# Substitutions in a minibinder against YiiZ

The target is the uncharacterized protein YiiZ from Salmonella typhimurium.

Target sequence: ETILRLAYAENSQPVKDALHFLGQQVEEKTGGDIKVQYFPDGQLGGERELVELTQVGVVDITKVSSGLMESFSPEYGVFSLPYLFATVEEYYRVMDNPQVMEPVYQSTAAQGFIGVGWYDSGARNFYMSKAPIKRIEDLRGKKIRVMQSETAIQTLKLLGASPIAMSQAEVYTSLQQGILDGAENNEFALTIARHGEVARYYTYDMHTRIPDILLMSTLTLEKLTPEQQRIVEAAIKASIEFEKAAWDKEIEKTRLAAVKDFNVEFYEIDKKPFQEAVQPIYDGLKNKPRLYGLYQRIQTAKN

Starting binder: MRIFNFDADGREDQERYEIMLLKRLIRRRERRFRAHPYDPKRQERDEMLLKLLKEEYRKLKRKAEKE

Backbone model:
């Protein structure tokens, strides 16, 4: 009997459901030879701590943002590039493509873990505490939380904002105290993280699509028989498809809850000025060979 | 199975790195634990983490010593 520890930080409902679906599939398809023990909602710490625990085999399976993964392997920074994907179909095609993703997933193996799959996390949008962003100039000088990602920092600077890198756990209090003028994330930040309580003006500029990455410890892979590895791989693939469907269903519920519980206001915006402002980040990609290489594979995989 | 196609070269260096990282994680958690946090849930989390980290450290140390 093998016990796998599956841990994750506070998260959206579709991702949590997919992780539990994954564990259920593994238990069922191994006939109980593998058992999954869950540590949900930050019981073992935030995402950076979870990567560290996975590196040393204490956690067998975890899920983290590709934005955080940039600090472990620069290639992951490509997914923080603004406006990289034109459509959801293009995004899914690229992320599901092993020719694109296998080298990225394997890039951390020497650090004790690899990527094994991904989950859709929608598009990231700005939300502000005092007034909505209705035009790109409204971002000028605004203190906006970003993940610890060089690419995200550069993107916000190009948009005219003043990015402040900090952990997700610090964002609510920083918005409440006025340290931040705003943040950026998908809609679940408004409800699950309760950011809608302290930053109720949400604008759909849709600047990035930053996938969640499923990670496994290399120590874990060494414990599994080839048949168990095949079962786990199949369960991961099934959980990815499960999550895509769950995402679509849960987004509308969370938008309604954000309005009802926090009086959140949602705004549409012309994206053209944003796309133009961030073009310089693409001009500099050749100076970052690992990032540029993945970017080229993505552009090829789009067609 | 492309997802699980990883190269195990340098296994001994990897084990030394993992042991070193475990020692740092244990020390970091012990410092946090000694700070006497006012949040009981955080203290319970740190106690559980220390137990898990120390168990894994002992397993990896025993494995490395037999090699």
């Amino acid at each position: 009997e093998t016990i796998l520890r599956l841990a994750y930080a506070e998260n959206s409902q579709p991702v949590k459901d997919a992780l539990h679906f994954l564990g259920q599939q593994v238990e069922e398809k191994t006939g109980g030879d593998i058992k999954v023990q869950y540590f949900p909602d930050g019981q073992l710490g935030g995402e950076r701590e979870l990567v560290e625990l996975t590196q040393v085999g204490v956690v067998d399976i975890t899920k983290v943002s590709s934005g955080l993964m940039e600090s472990f392997s620069p290639e992951y920074g490509v997914f923080s590039l603004p406006y990289l994907f034109a459509t959801v179909e293009e995004y899914y095609r690229v992320m599901d493509n092993p020719q694109v993703m296998e080298p990225v997933y394997q890039s951390t193996a020497a650090q004790g873990f690899i990527g094994v799959g991904w989950y859709d996390s929608g598009a990231r949008n700005f939300y502000m505490s005092k007034a909505p962003i209705k035009r790109i100039e409204d971002l000028r000088g605004k203190k906006i939380r970003v993940m610890q990602s060089e690419t995200a920092i550069q993107t916000l600077k190009l948009l005219g904002a003043s990015p402040i890198a900090m952990s997700q756990a610090e964002v609510y209090t920083s918005l409440q105290q006025g340290i931040l003028d705003g943040a950026e994330n998908n809609e679940f930040a408004l409800t699950i993280a309760r950011h809608g309580e302290v930053a109720r003006y949400y604008t759909y500029d849709m600047h990035t699509r930053i996938p969640d990455i499923l990670l496994m410890s290399t120590l874990t892979l060494e414990k599994l028989t080839p048949e168990q590895q095949r079962i786990v791989e199949a369960a991961i693939k099934a959980s990815i498809e499960f999550e895509k469907a769950a995402w679509d269903k849960e987004i509308e519920k969370t938008r309604l809850a954000a309005v009802k519980d926090f009086n959140v206001e949602f705004y549409e915006i012309d994206k053209k000025p944003f796309q133009e402002a961030v073009q310089p980040i693409y001009d500099g990609l050749k100076n970052k060979p690992r990032l540029y290489g993945l970017y080229q594979r993505i552009q090829t995989a789009k067609n | 199975m492309r997802i699980f196609n990883f190269d195990a070269d340098g296994r001994e260096d990897q084990e030394r790195y993992e042991i070193m990282l475990l020692k740092r994680l244990i020390r970091r958690r012990e410092r946090r634990f000694r700070a006497h946090p006012y949040d009981p849930k955080r203290q319970e989390r740190d106690e559980m983490l220390l137990k898990l980290l120390k168990e894994e450290y002992r397993k990896l140390k025993r494995k490395a010593e037999k090699e």

All structures and binding outcomes here are predictions drawn from a modeled interface, not measurements.

## 1. Met1His

Met1, at the tip of the binder's N-terminal loop, rests against target Glu233. Met1His leaves the design an equally good binder by prediction. The histidine only grazes Glu233, suggesting that this contact matters little. The starting design remains the parent.

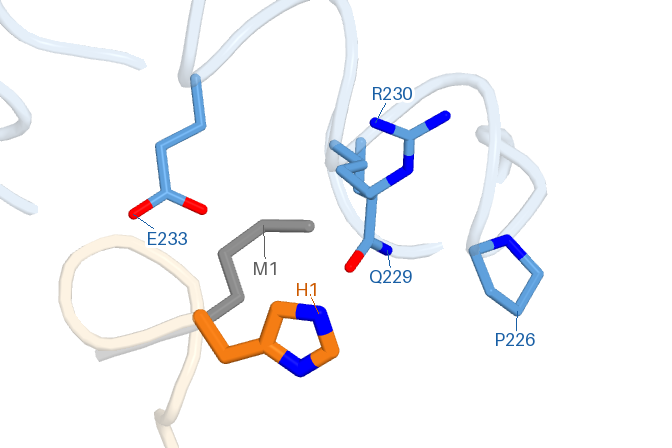
Met1His near target Pro226, Gln229, Arg230 and Glu233, with the old side chain gray, the new one orange and target residues blue. Each close-up shows one of several predicted models, with close polar atoms joined by dashes; only those that persist from model to model count as bonds in the text.

## 2. Met1Gly

Met1Gly removes the side chain that meets target Glu233. With this substitution, the binder is predicted to bind just as tightly. Glycine makes no lasting contact, so the methionine seems dispensable. The parent is unchanged.

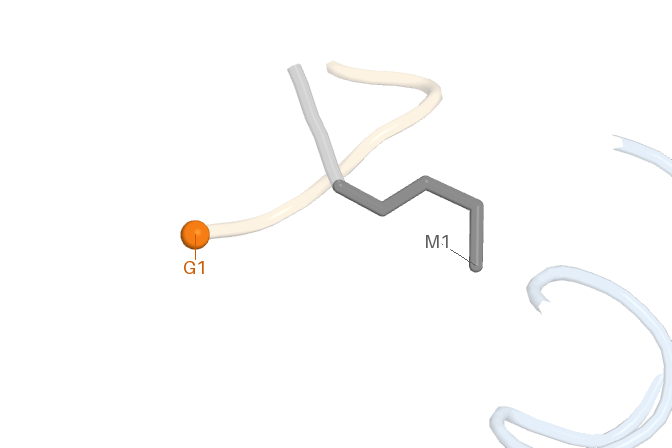
Met1Gly, with the parent superimposed on the mutant's pose.

## 3. Phe4Leu

Binder Phe4 sits in a largely hydrophobic pocket formed by target Val116, Met216, Leu221, Gln229, Val232 and Glu233. The predicted effect of Phe4Leu is to leave binding as is, and the parent stays. Leucine lies against target Thr218 instead. New contacts elsewhere, including a salt bridge from binder Lys63 to target Glu222, may offset the vacated pocket.

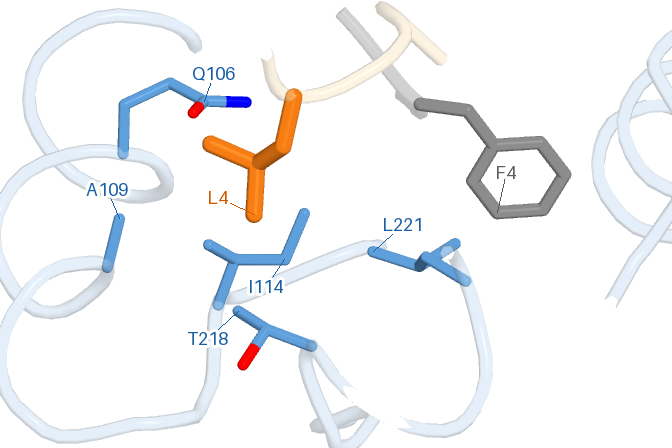
Phe4Leu with target Gln106, Ala109, Ile114, Thr218 and Leu221, the parent superimposed on the mutant's pose.

## 4. Arg28Leu/Glu56Lys

Arg28, in the binder's first helix, forms a salt bridge with target Glu52, while Glu56, in its second helix, touches target Val58. Arg28Leu/Glu56Lys leaves the modeled binder about as good as the parent, which is retained.

Leu28 has no stable contact, but binder Arg24 takes over the salt bridge. Lys56 touches target Val56 and hydrogen-bonds to its backbone, while binder Met48, Leu52 and Leu53 lose some packing. These gains and losses may cancel.

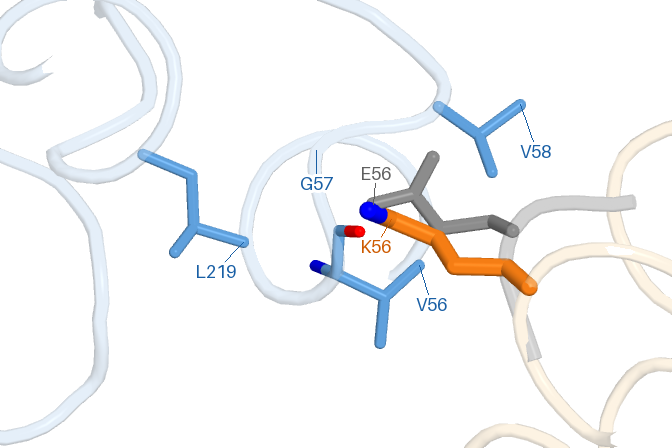
Glu56Lys with target Val56, Gly57, Val58 and Leu219.

## 5. Phe4Tyr

Phe4Tyr adds a hydroxyl to the binder ring lodged among target Val116, Met216 and Leu221. With it, the binder appears in the model to bind just as tightly, and the parent stays. Tyrosine keeps no consistent hold on the target, and the contacts do not explain why this costs so little.

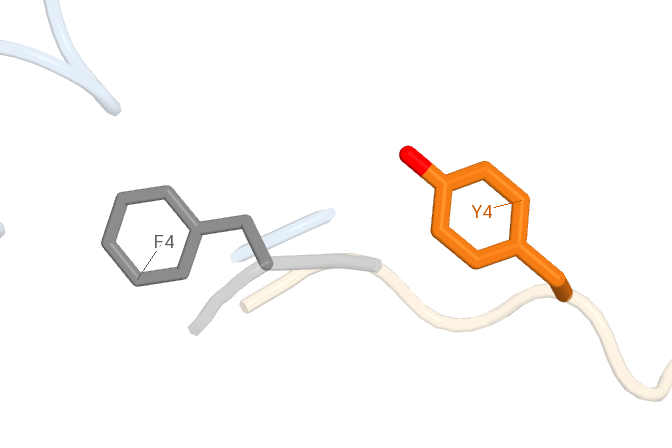
Phe4Tyr, with the parent overlaid on the mutant's pose.

## 6. Leu22Lys

Leu22, in the binder's first helix, lies against target Val56. What Leu22Lys does to predicted binding is weaken it, so the mutant is dropped. It cannot be placed reliably on the target, leaving its contacts uncertain. A charged side chain probably suits the nonpolar valine poorly.

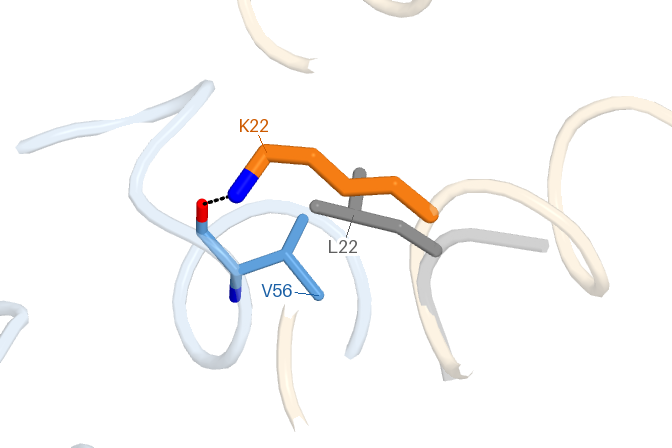
Leu22Lys with target Val56.

## 7. Ile3Arg

Binder Ile3 touches target Val116 and Glu233 and makes a backbone hydrogen bond to target Gln106. Ile3Arg is expected to leave an equally good binder, and the parent is kept. Arginine still meets Glu233 and forms a salt bridge with target Glu102, which may balance the loss of the other contacts.

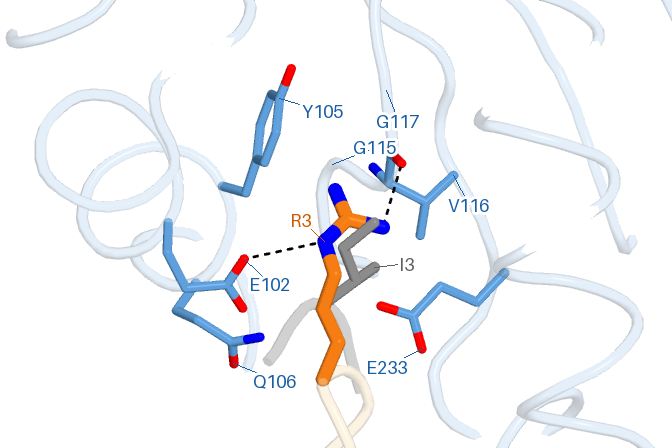
Ile3Arg among target residues including Glu102, Gln106, Val116 and Glu233.

## 8. Glu56Gln

Glu56Gln neutralizes the binder side chain beside target Val58. With it, the binder is predicted to bind far more tightly, and this mutant becomes the parent.

Gln56 retains that contact and hydrogen-bonds to the backbone of target Val56. An amide can donate a hydrogen bond to a backbone carbonyl, which a carboxylate cannot. Lysine also bonded there in mutant 4, without net gain alongside Arg28Leu, so glutamine's neutrality and fit probably matter too. Binder Lys63 pairs with target Glu222, although that bridge also appeared in mutants 1 and 3 without improvement.

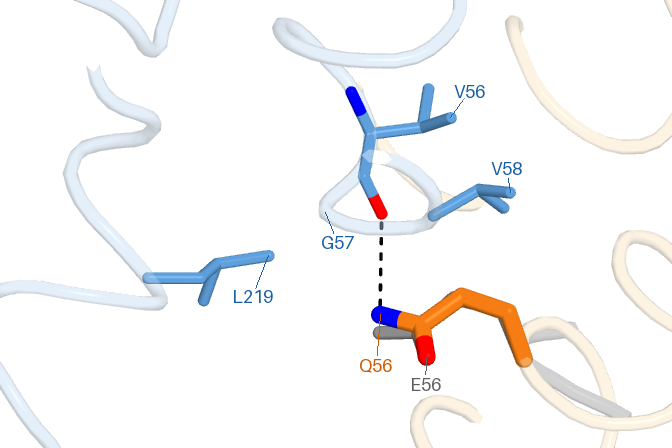
Glu56Gln with target Val56, Gly57, Val58 and Leu219.

## 9. Leu22Gln

Leu22Gln puts a neutral, polar side chain where the binder's leucine meets target Val56. Its computed effect is to weaken binding greatly, so the parent keeps leucine. No dependable bound arrangement emerges. Together with the lysine result, this suggests that the position needs a hydrophobic residue, and that being uncharged is not enough.

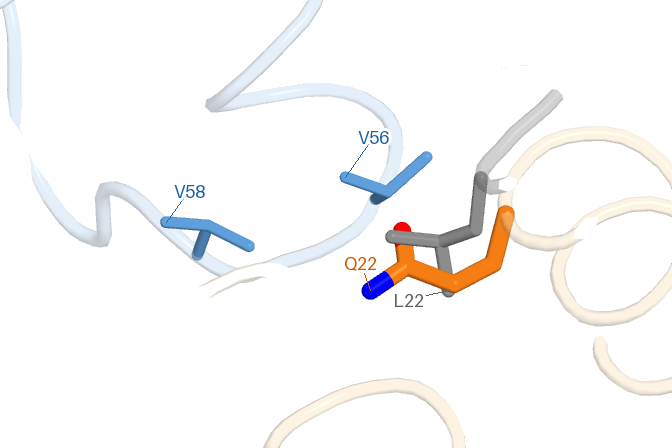
Leu22Gln with target Val56 and Val58.

## 10. Leu52Phe/Gln56Asn

Binder Leu52 contacts target Arg5 and Val58, and binder Gln56 bonds to the backbone of target Val56. Leu52Phe/Gln56Asn leaves a weaker predicted binder and is not carried forward.

Phe52 additionally reaches target Phe39, and Asn56 hydrogen-bonds to the backbones of target Val56 and Gly57, so the local contacts do not explain the decline. The shorter amide may bond with poorer geometry, but this mutant alone cannot separate the two substitutions.

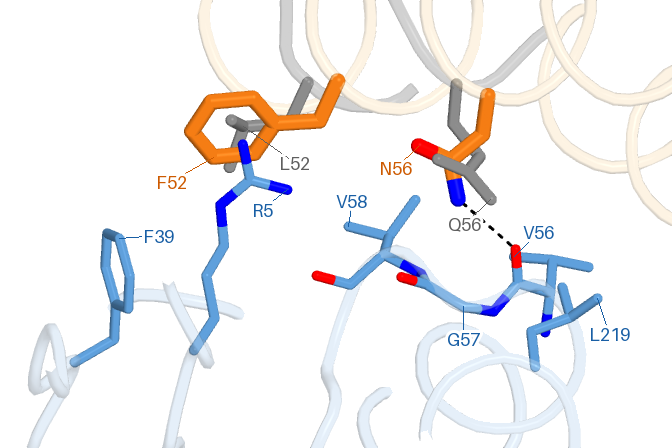
Leu52Phe/Gln56Asn with target Arg5, Phe39, Val56, Gly57, Val58 and Leu219.

## 11. Gln14Arg/Leu22Ile

In the binder's first helix, Gln14 only brushes target Ala110 and Gly112, and Leu22 meets target Val56. With Gln14Arg/Leu22Ile, the modeled binder appears to bind more tightly, and it becomes the parent.

Arg14 lies against Ala110 and forms a salt bridge with target Glu222, while Ile22 preserves the hydrophobic contact with Val56. The new charge pair is a plausible source of the gain, though neither substitution is tested alone.

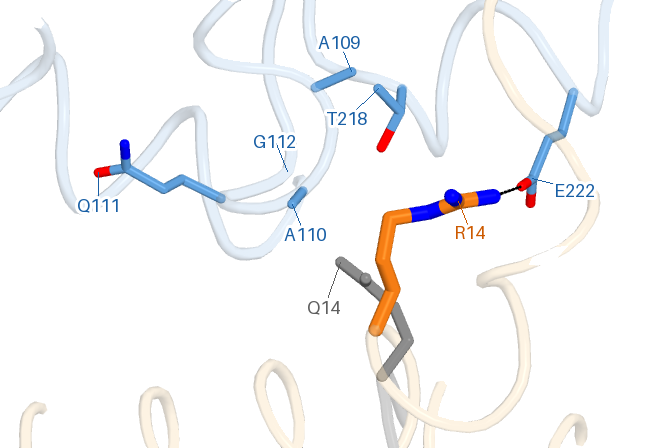
Gln14Arg among target residues including Ala110, Gly112, Thr218 and Glu222.

## 12. Met1Phe/Phe4Leu

In the current parent, Met1 touches target Glu102 and Phe4 fills the target's hydrophobic pocket. Met1Phe/Phe4Leu is predicted to leave binding as is, and the parent stays.

Phe1 now occupies the pocket and makes a backbone hydrogen bond to target Glu233, while Leu4 merely skims target Gln106 and Ala109. Binder Ile3 and Phe6 lose contacts. The loop apparently rearranges to exchange one ring for another.

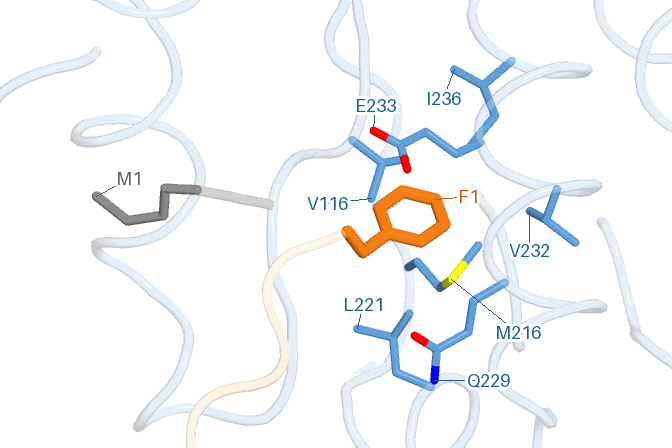
Met1Phe with target Val116, Met216, Leu221, Gln229, Val232, Glu233 and Ile236, the parent overlaid on the mutant's pose.

## 13. Glu18Gln

Glu18, in the binder's first helix, rests against target Leu219. Glu18Gln leaves the design a stronger binder by prediction, and the substitution is carried forward.

Gln18 keeps that contact and hydrogen-bonds to target Thr218 and the backbone of target Gln55. Nearby, binder Arg14 gains packing against target Gly112 and Thr218. As at binder position 56, the likely benefit comes from replacing a carboxylate with a neutral hydrogen-bond donor of the same length.

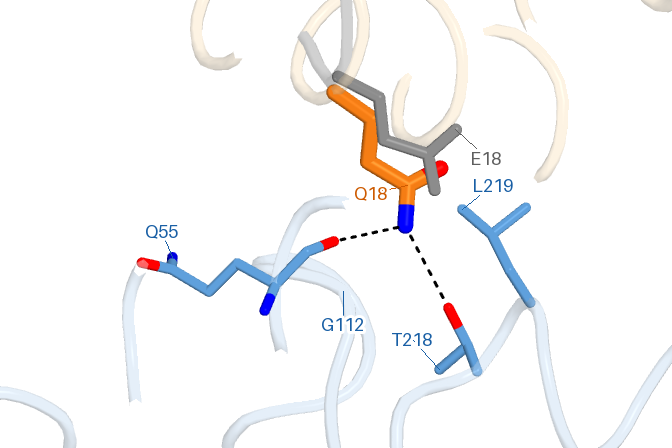
Glu18Gln with target Gln55, Gly112, Thr218 and Leu219.

## 14. Leu52Phe

Leu52Phe, now made alone, enlarges the binder side chain that touches target Arg5 and Val58. With it, the binder is expected to bind just as tightly, and the parent is retained. The ring again reaches target Phe39, to no evident benefit. This points to Gln56Asn as the liability in mutant 10, although the parents differ.

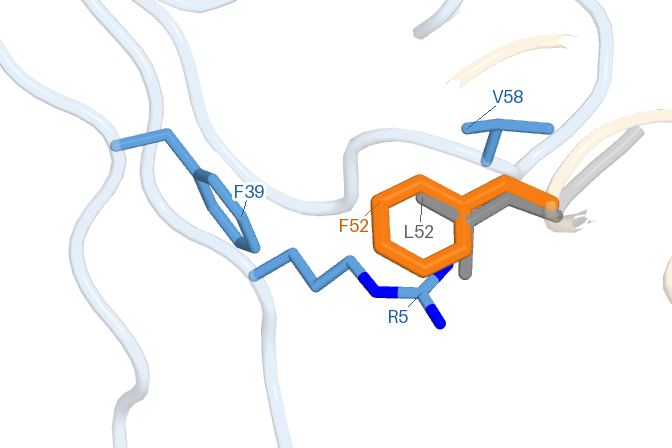
Leu52Phe with target Arg5, Phe39 and Val58.

## 15. Phe4Pro

Phe4Pro replaces the binder's pocket-filling ring with a residue that constrains the backbone. Its modeled effect is to leave binding about where it was, so the parent stands. Proline touches target Ala109 and binder Ile3 loses its contacts, but binder Met1 moves against target Val116, Met216 and Leu221, perhaps partly standing in for the ring.

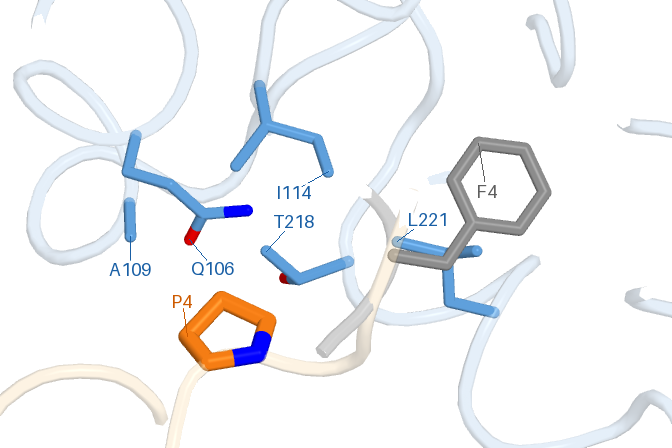
Phe4Pro with target Gln106, Ala109, Ile114, Thr218 and Leu221, the parent superimposed on the mutant's pose.

## The final design and what the predictions favor

The best design is mutant 13, which carries Gln14Arg/Glu18Gln/Leu22Ile/Glu56Gln and is predicted to bind far more strongly than the starting binder.

Final binder: MRIFNFDADGREDRERYQIMLIKRLIRRRERRFRAHPYDPKRQERDEMLLKLLKEQYRKLKRKAEKE

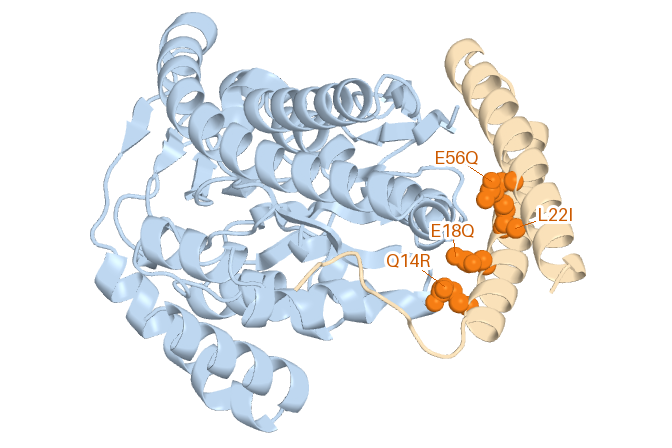
The final complex, with the target pale blue, the binder pale orange and side chains that differ from the start as orange spheres.

The predictions favor glutamine over glutamate at binder positions 18 and 56, where it hydrogen-bonds to the backbone of target Gln55 and Val56, respectively. Position 56 gives the largest gain, and the shorter asparagine appears less suitable there. Arginine at binder position 14, paired with target Glu222, is favored in combination with Ile22.

Around these polar contacts, binder Leu21, Ile22 and Leu25 cover target Val56, and binder Leu52 and Leu53 cover target Val58. Binder Phe4 fills the pocket around target Met216, yet every substitution tried at binder positions 1, 3 and 4 leaves predicted binding about the same.

Overall, the models favor a binder with an aliphatic side chain at position 22 and glutamines that reach the target backbone, and one that avoids polar or charged residues at 22 and glutamate at 18 and 56.